Substitutions in a minibinder against the Paenibacillus UPF0102 protein FE782_22950

Target sequence: MNGGRRKATGAAGEAAAAAYLRSVGYAVVASNWRCRYGEVDLVAEAKDGALVFVEVRTRSEGTLGRFGAPLESITPKKQATLRRCAQSYLQRLPSAPAAVRFDCIGVVLDADGRSVSINHVDNAF

Starting binder sequence: QNYNVSAFRISKTEFFVLVPKGDGFDVYLVDVYDEKDVLERLPGGLSKEVKEKIEEKIREIINQ

Computed backbone of the complex, before any changes:
């Protein structure tokens, strides 16, 4: 399942999400940020000074309707992991951000690994 | 004694609280369901002064 995800597909999805964020005015300040509790896909700063921890969900165009669900809600366990990673990140900051958010970005890739849609949900979890 | 604590709502009931320490912060995740329970939900080991400052910040956010 998650451990079997192809590196190139996940990397392409995360790259697309990062490019999207930059295009709408975010600064991507970290990617694949690891701590002892897990990993955060992207960390970004919004124009208004919010620090945003981003979960990226990537799907292939051919599998969109597999379960009929939206980008799946983030499980309570994953949410807790991301909270702890965010705590670790915040501890190292030289100054407090204006706000803290947890967002989700869904990316759909075509067969060539190009993004065909981006769905950005603010305060997703 | 005079602490510039910051608090951020991150969900309906969850707040991050940043308490300055050295060049960075001690960061707490505080789960509060009702503003009258804020002090009860704060982690132990914090001074009374710091707890009162945190409560003030969280109550401000809840009442916005």
């Amino acid at each position: 399942m998650n451990g079997g995800r192809r590196k190139a597909t996940g990397a392409a999805g995360e790259a697309a999400a990062a490019a999207y964020l930059r295009s709408v005015g975010y600064a991507v300040v970290a990617s694949n940020w690891r701590c002892r509790y897990g990993e955060v896909d992207l960390v970004a700063e919004a124009k208004d000074g919010a620090l945003v921890f981003v979960e990226v969900r990537t799907r292939s165009e051919g599998t969109l309707g597999r379960f009929g669900a939206p980008l799946e809600s983030i499980t309570p366990k994953k949410q807790a992991t991301l909270r702890r990673c965010a705590q670790s990140y915040l501890q190292r900051l030289p100054s407090a951000p204006a706000a803290v958010r947890f967002d989700c970005i869904g990316v759909v890739l075509d067969a060539d690994g190009r993004s065909v849609s981006i769905n950005h949900v603010d305060n997703a979890f | 004694q005079n602490y510039n604590v910051s608090a951020f709502r991150i969900s309906k009931t969850e707040f991050f609280v940043l308490v300055p320490k050295g060049d960075g912060f001690d960061v707490y995740l505080v789960d509060v369901y009702d503003e009258k329970d804020v002090l009860e939900r704060l982690p132990g080991g914090l001074s009374k002064e710091v707890k009162e400052k945190i409560e003030e910040k969280i109550r401000e956010i809840i009442n916005q």

The site comprises a target helix (R83, A86, Q87, L90, Q91), the following loop (L93 to A99), strand residues V100 and F102, and nearby F125. The 64-residue binder faces it with three strands. All structures and binding outcomes here are computed, not measured. Substitutions are always in the binder, and each mutant is built on and compared with the reference, the best design so far.

The first mutant combines F8→Y and F25→Y. F8 lies against target P97 to V100, while F25 touches L93, S95 and A96 and shares a backbone hydrogen bond with Q91. Predicted binding is improved, and this becomes the reference. Both rings keep most of their packing and add hydrogen bonds to the target backbone, Y8 at P97 and Y25 at A96. The hydroxyls probably satisfy exposed polar groups in the loop, although their contributions cannot be separated.

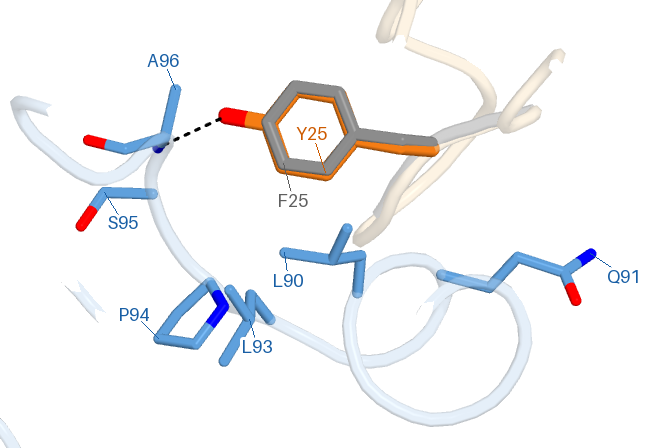
F25→Y beside target L90, Q91 and L93 to A96, with the old side chain gray, the new one orange and the target blue. Each close-up shows one of several predicted models, with close polar atoms joined by dashes; the text follows the consensus of the predictions, so the two can differ.

E14→Q alters the salt-bridge partner of target R83, and Y25→T replaces the ring on L93, S95 and A96. The pair is predicted to be strongly deleterious. No reliable pose emerges, perhaps because glutamine lacks the charge and threonine is too short to cover the loop.

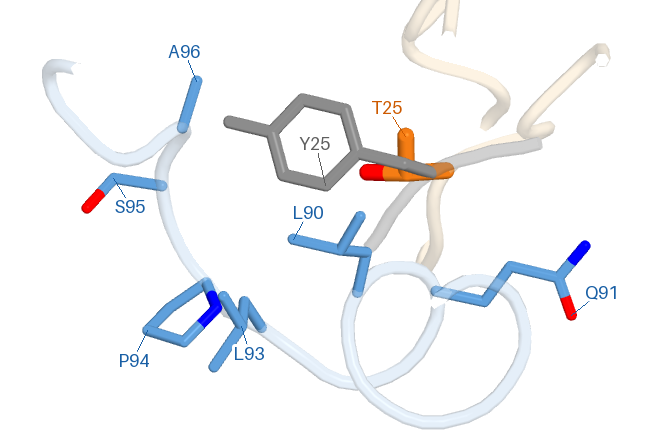
Y25→T near target Q91, L93, S95 and A96.

Y8→W and R9→K change neighbors on the first strand, where Y8 bonds to target P97 and R9 only grazes V100. This mutant ranks far worse, and its placement is uncertain. Tryptophan is bulkier and has no hydroxyl, making it the likelier cause, though lysine is not tested alone.

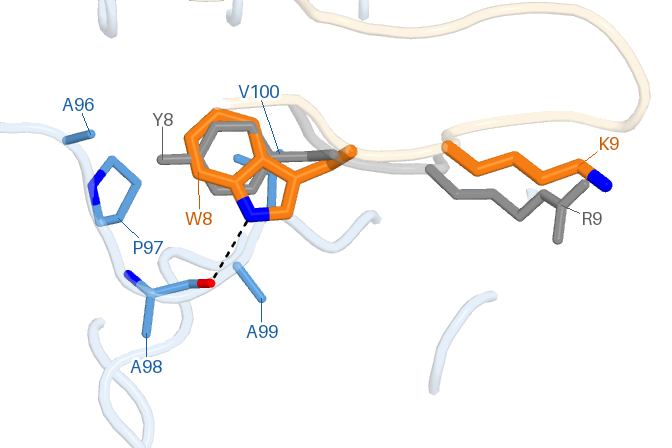
Y8→W and R9→K beside target A96 to V100.

L18→I and L29→I exchange leucines for their isomer. L18 rests on target A96, and L29 is at the fringe of R83 and Q87. The substitutions are expected to hurt substantially. With no dependable model the cause is unclear, but branching close to the backbone may fit poorly at position 18.

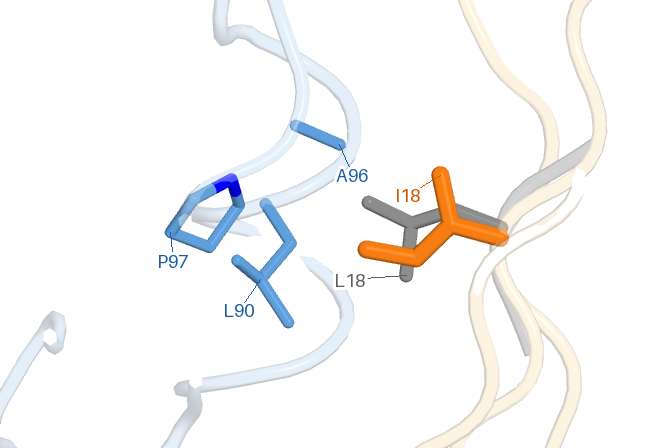
L18→I near target L90, A96 and P97.

Y8→M and E14→L put aliphatic side chains in place of the partners of target P97 and R83. Predicted binding is reduced. M8 still packs on P97, A99 and V100, and L14 touches R83, but the hydrogen bond and salt bridge are gone. Binder F16 also leaves R83, and Y25 rearranges its hydrogen bonds. Packing alone apparently does not replace the polar contacts.

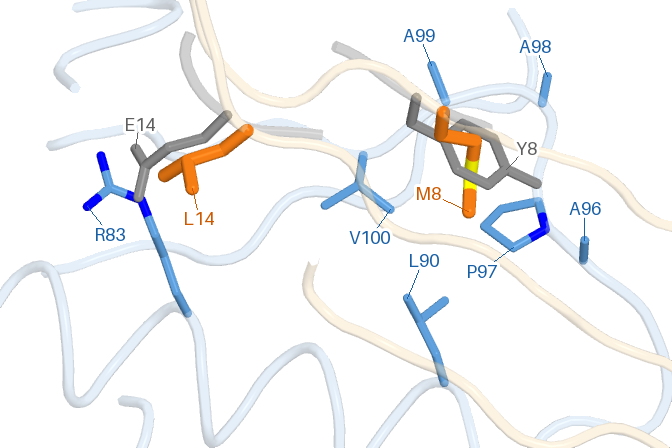
Y8→M and E14→L with target R83 and P97 to V100.

Y8→D is paired with F16→I. Y8 covers the end of the target loop, while F16 spans R83, A86, Q87, L90, V100 and F102. The combination is predicted to destabilize the complex severely and yields no trustworthy pose. Isoleucine probably underfills the space between helix and strand, and aspartate brings charge to a largely nonpolar surface.

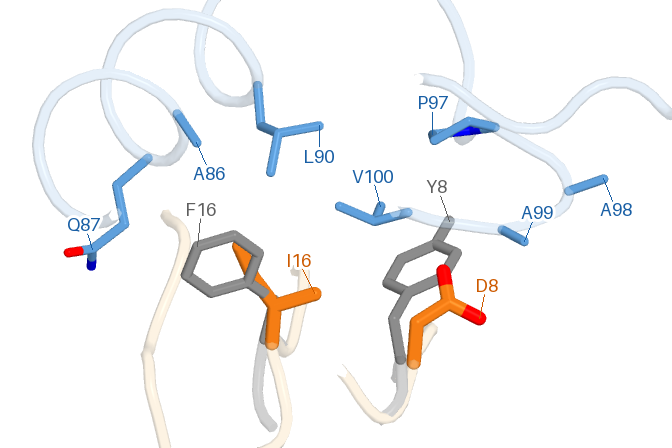
F16→I and Y8→D, overlaid on the reference pose, near target A86, Q87, L90 and P97 to V100.

E14→H changes the acid facing target R83, and Y25→F reverts the tyrosine bonded to A96. The mutant ranks worse. H14 contacts R83 without a salt bridge, while F25 keeps its loop packing but lacks the hydrogen bonds to A96 and Q91. Either loss could account for the decline.

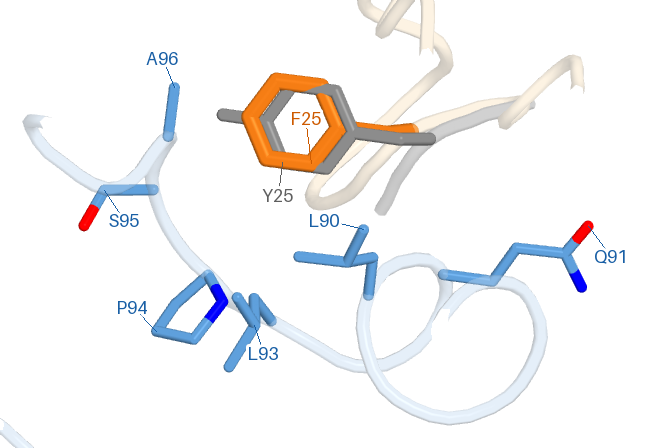
Y25→F beside target Q91, L93, S95 and A96.

S6→I and Y25→L both border target A96, which S6 scarcely reaches and Y25 both packs against and bonds to. Predicted binding is sharply reduced, and the binder cannot be placed with confidence. Together with the threonine mutant, this suggests that position 25 prefers a flat ring, though isoleucine may share responsibility.

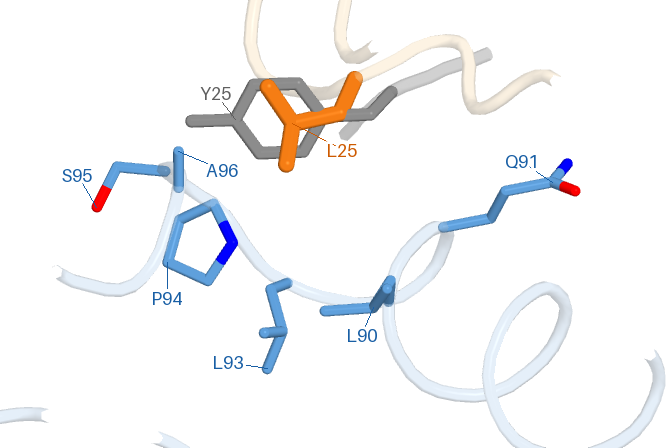
Y25→L near target Q91, L93, S95 and A96.

I10→H and E14→K lie around target R83. I10, in a binder loop, packs on it and on V100 and F102, and E14 pairs with its charge. The pair is expected to hurt greatly. H10 gains a hydrogen bond to R83 but leaves V100, while K14 and binder L29 pack on R83. Charge repulsion and lost nonpolar contact plausibly outweigh the new bond.

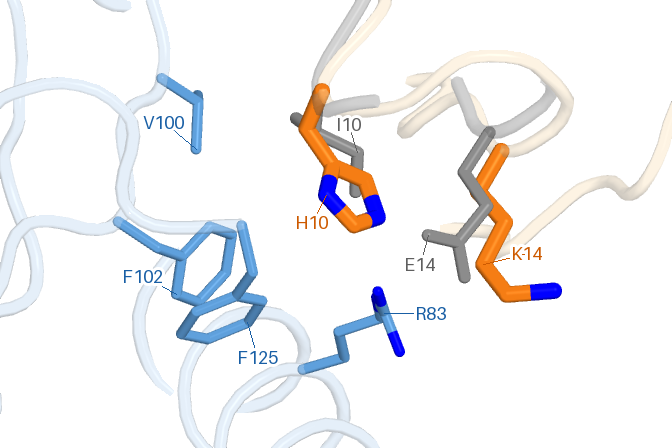
I10→H and E14→K with target R83, V100 and F102.

Y8→W is combined with V27→S. Y8 bonds to target P97, and V27 lies across Q87, L90 and Q91, with a backbone hydrogen bond to Q87. This is predicted to be highly deleterious, and no credible pose results. Serine would cover less of the helix, but the earlier tryptophan mutant fares similarly with V27 intact.

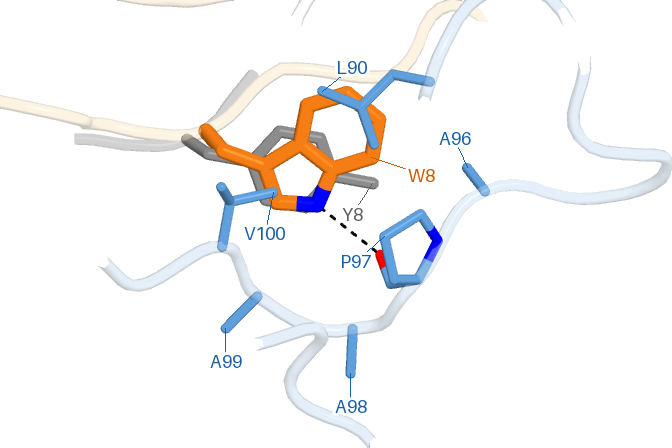
Y8→W beside target L90 and A96 to V100.

S6→D and L18→R introduce charges near target A96, which L18 packs on and S6 only brushes. The mutant is predicted to stabilize the complex and becomes the reference. R18 hydrogen-bonds to the backbone of target L90 and L93, while D6 remains peripheral. Binder V27 gains a backbone hydrogen bond to Q91, whereas Y25 loses its bonds to Q91 and A96 and its contact with S95. Arginine probably suits the carbonyls exposed where the helix ends, although an effect of D6 cannot be excluded.

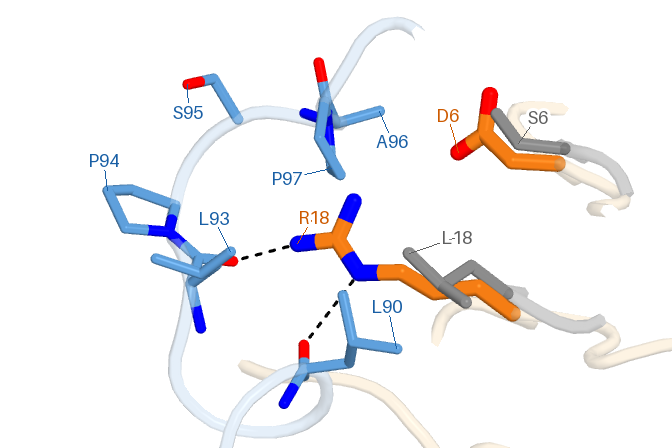
L18→R and S6→D with target L90 and L93 to P97.

D26→Q and L29→D change the third strand, where D26 has slight contact with target Q91 and L29 with R83 and Q87. Predicted binding is essentially unchanged, so the reference is retained. Q26 forms a hydrogen bond to Q91, binder E14 adds packing on R83, and D29 stays marginal. These edge positions may contribute little, or their effects may cancel.

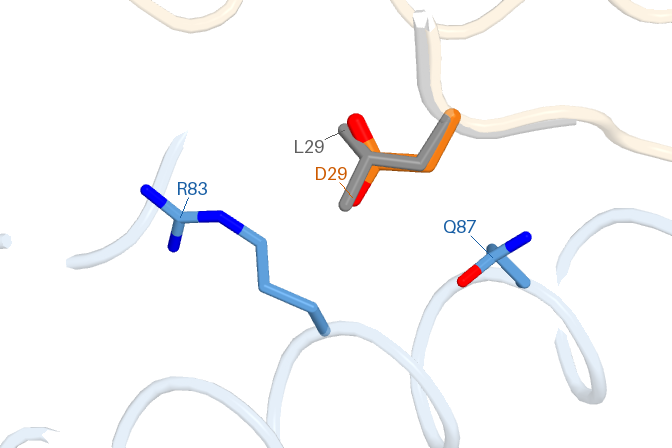
L29→D near target R83 and Q87.

Y8→R and E14→I replace the ring on target P97 to V100 and the salt-bridge partner of R83. This mutant ranks much worse and has no well-defined pose. Removing both interactions is a likely explanation, and arginine may be poorly matched to the proline, alanines and valine beneath it.

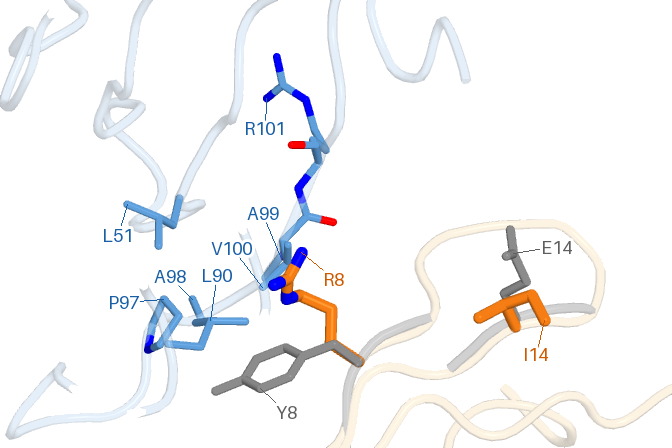
Y8→R and E14→I, overlaid on the reference pose, with target L90 and P97 to R101.

D26→K reverses a charge at the margin of target Q91, and I62→L alters a helical residue with no persistent target contact. The pair is expected to hurt. Neither gains a contact, yet binder I10 and F16 lose V100 and E14 loses its salt bridge. Local contacts do not explain these distant changes.

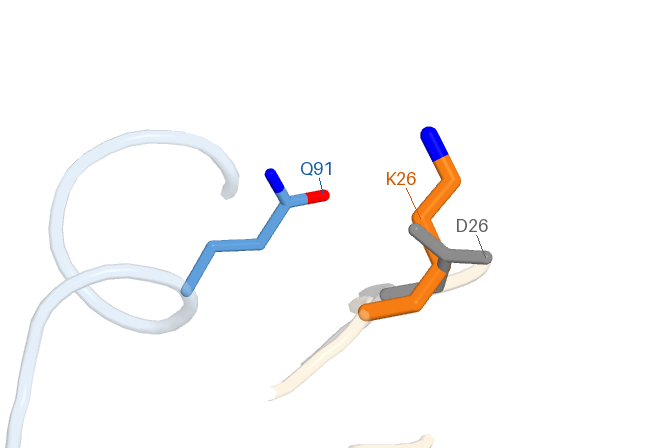
D26→K beside target Q91.

F16→T and V27→S shrink two residues that share target Q87 and L90, with F16 also reaching V100 and F102. Predicted binding falls steeply, leaving the pose unresolved. Small hydroxyl-bearing side chains probably cannot bury this hydrophobic patch.

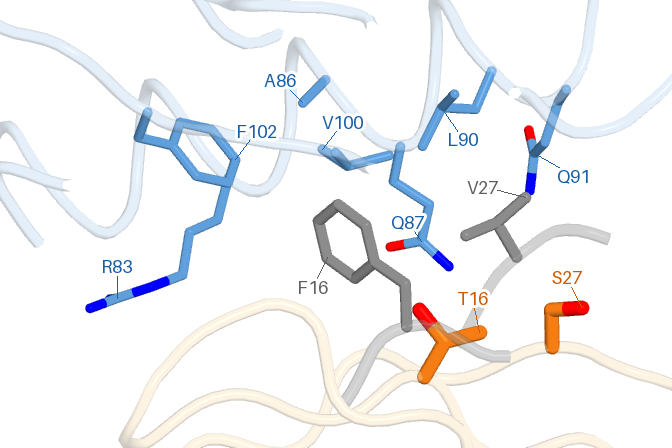
F16→T and V27→S facing target Q87, L90, Q91, V100 and F102.

E14→Y replaces the acid paired with target R83, and Y28→S trims a residue that just skirts Q87. The combination is predicted to be deleterious. Y14 packs on R83, and S28 remains peripheral. The missing salt bridge is the likelier cause, since every mutant lacking E14 ranks worse, though each carries a second substitution.

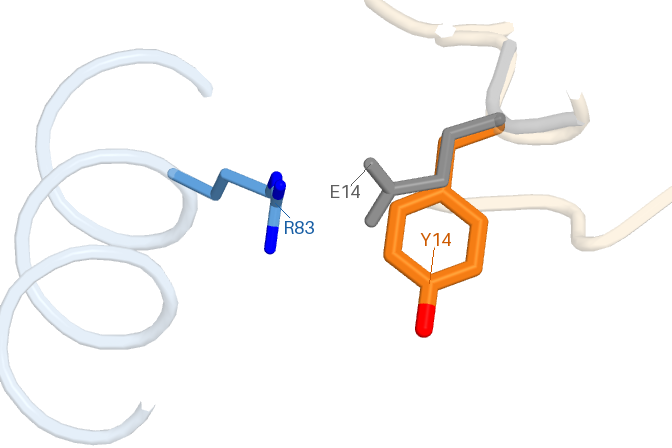
E14→Y beside target R83.

I10→M and F16→M change residues that both pack on target R83, V100 and F102. The pair is predicted to destabilize the complex markedly. M10 retains only V100, and M16 only Q87 and L90, so neither reaches F102. Binder R18, Y25 and L29 gain helix contacts, while V27 loses its bond to Q91. Shape evidently matters here as well as hydrophobicity.

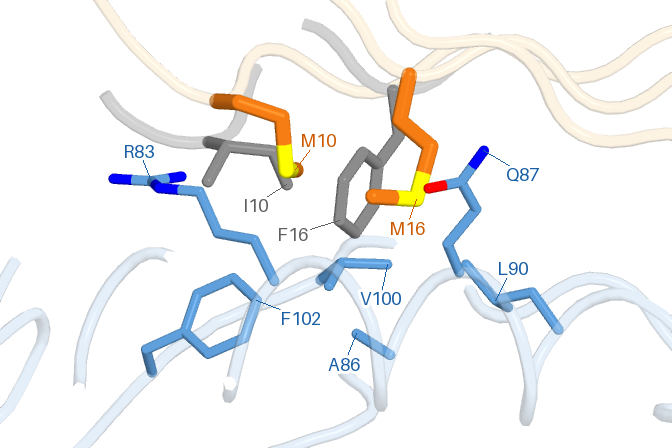
F16→M and I10→M with target R83, A86, Q87, L90, V100 and F102.

The best design carries S6→D, F8→Y, L18→R and F25→Y. It ranks far better than the starting binder, and its interface is modelled with confidence.

Final binder sequence: QNYNVDAYRISKTEFFVRVPKGDGYDVYLVDVYDEKDVLERLPGGLSKEVKEKIEEKIREIINQ

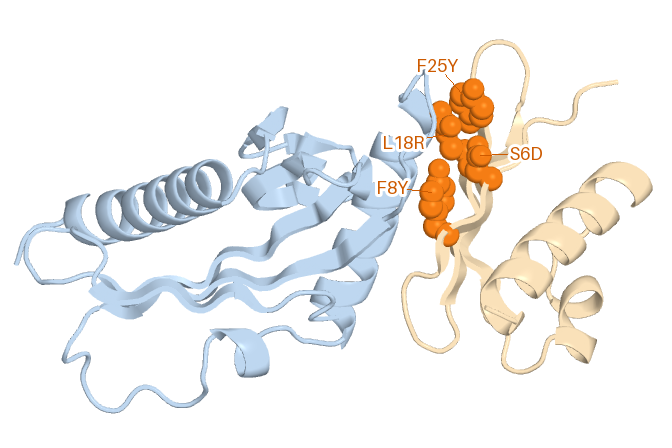
The final complex, with the target pale blue, the binder pale orange and side chains that differ from the start as orange spheres.

The predictions favor a hydrophobic center, with binder F16 between the target helix and strand, I10 on V100 and F102, and V27 across Q87, L90 and Q91. Around it, they favor an acid at position 14 for target R83, tyrosine at 8 to pack on the loop and bond to P97, and arginine at 18 for the backbone of L90 and L93. Position 25 appears to prefer an aromatic ring, although Y25 packs only on target Q91 in the final model.

The predictions disfavor smaller, polar or more flexible residues at the center, loss of the charge at 14, and bulkier or charged residues at 8. An extra hydrogen bond at the rim need not improve predicted binding. Because all substitutions come in pairs, these preferences for individual positions remain inferences.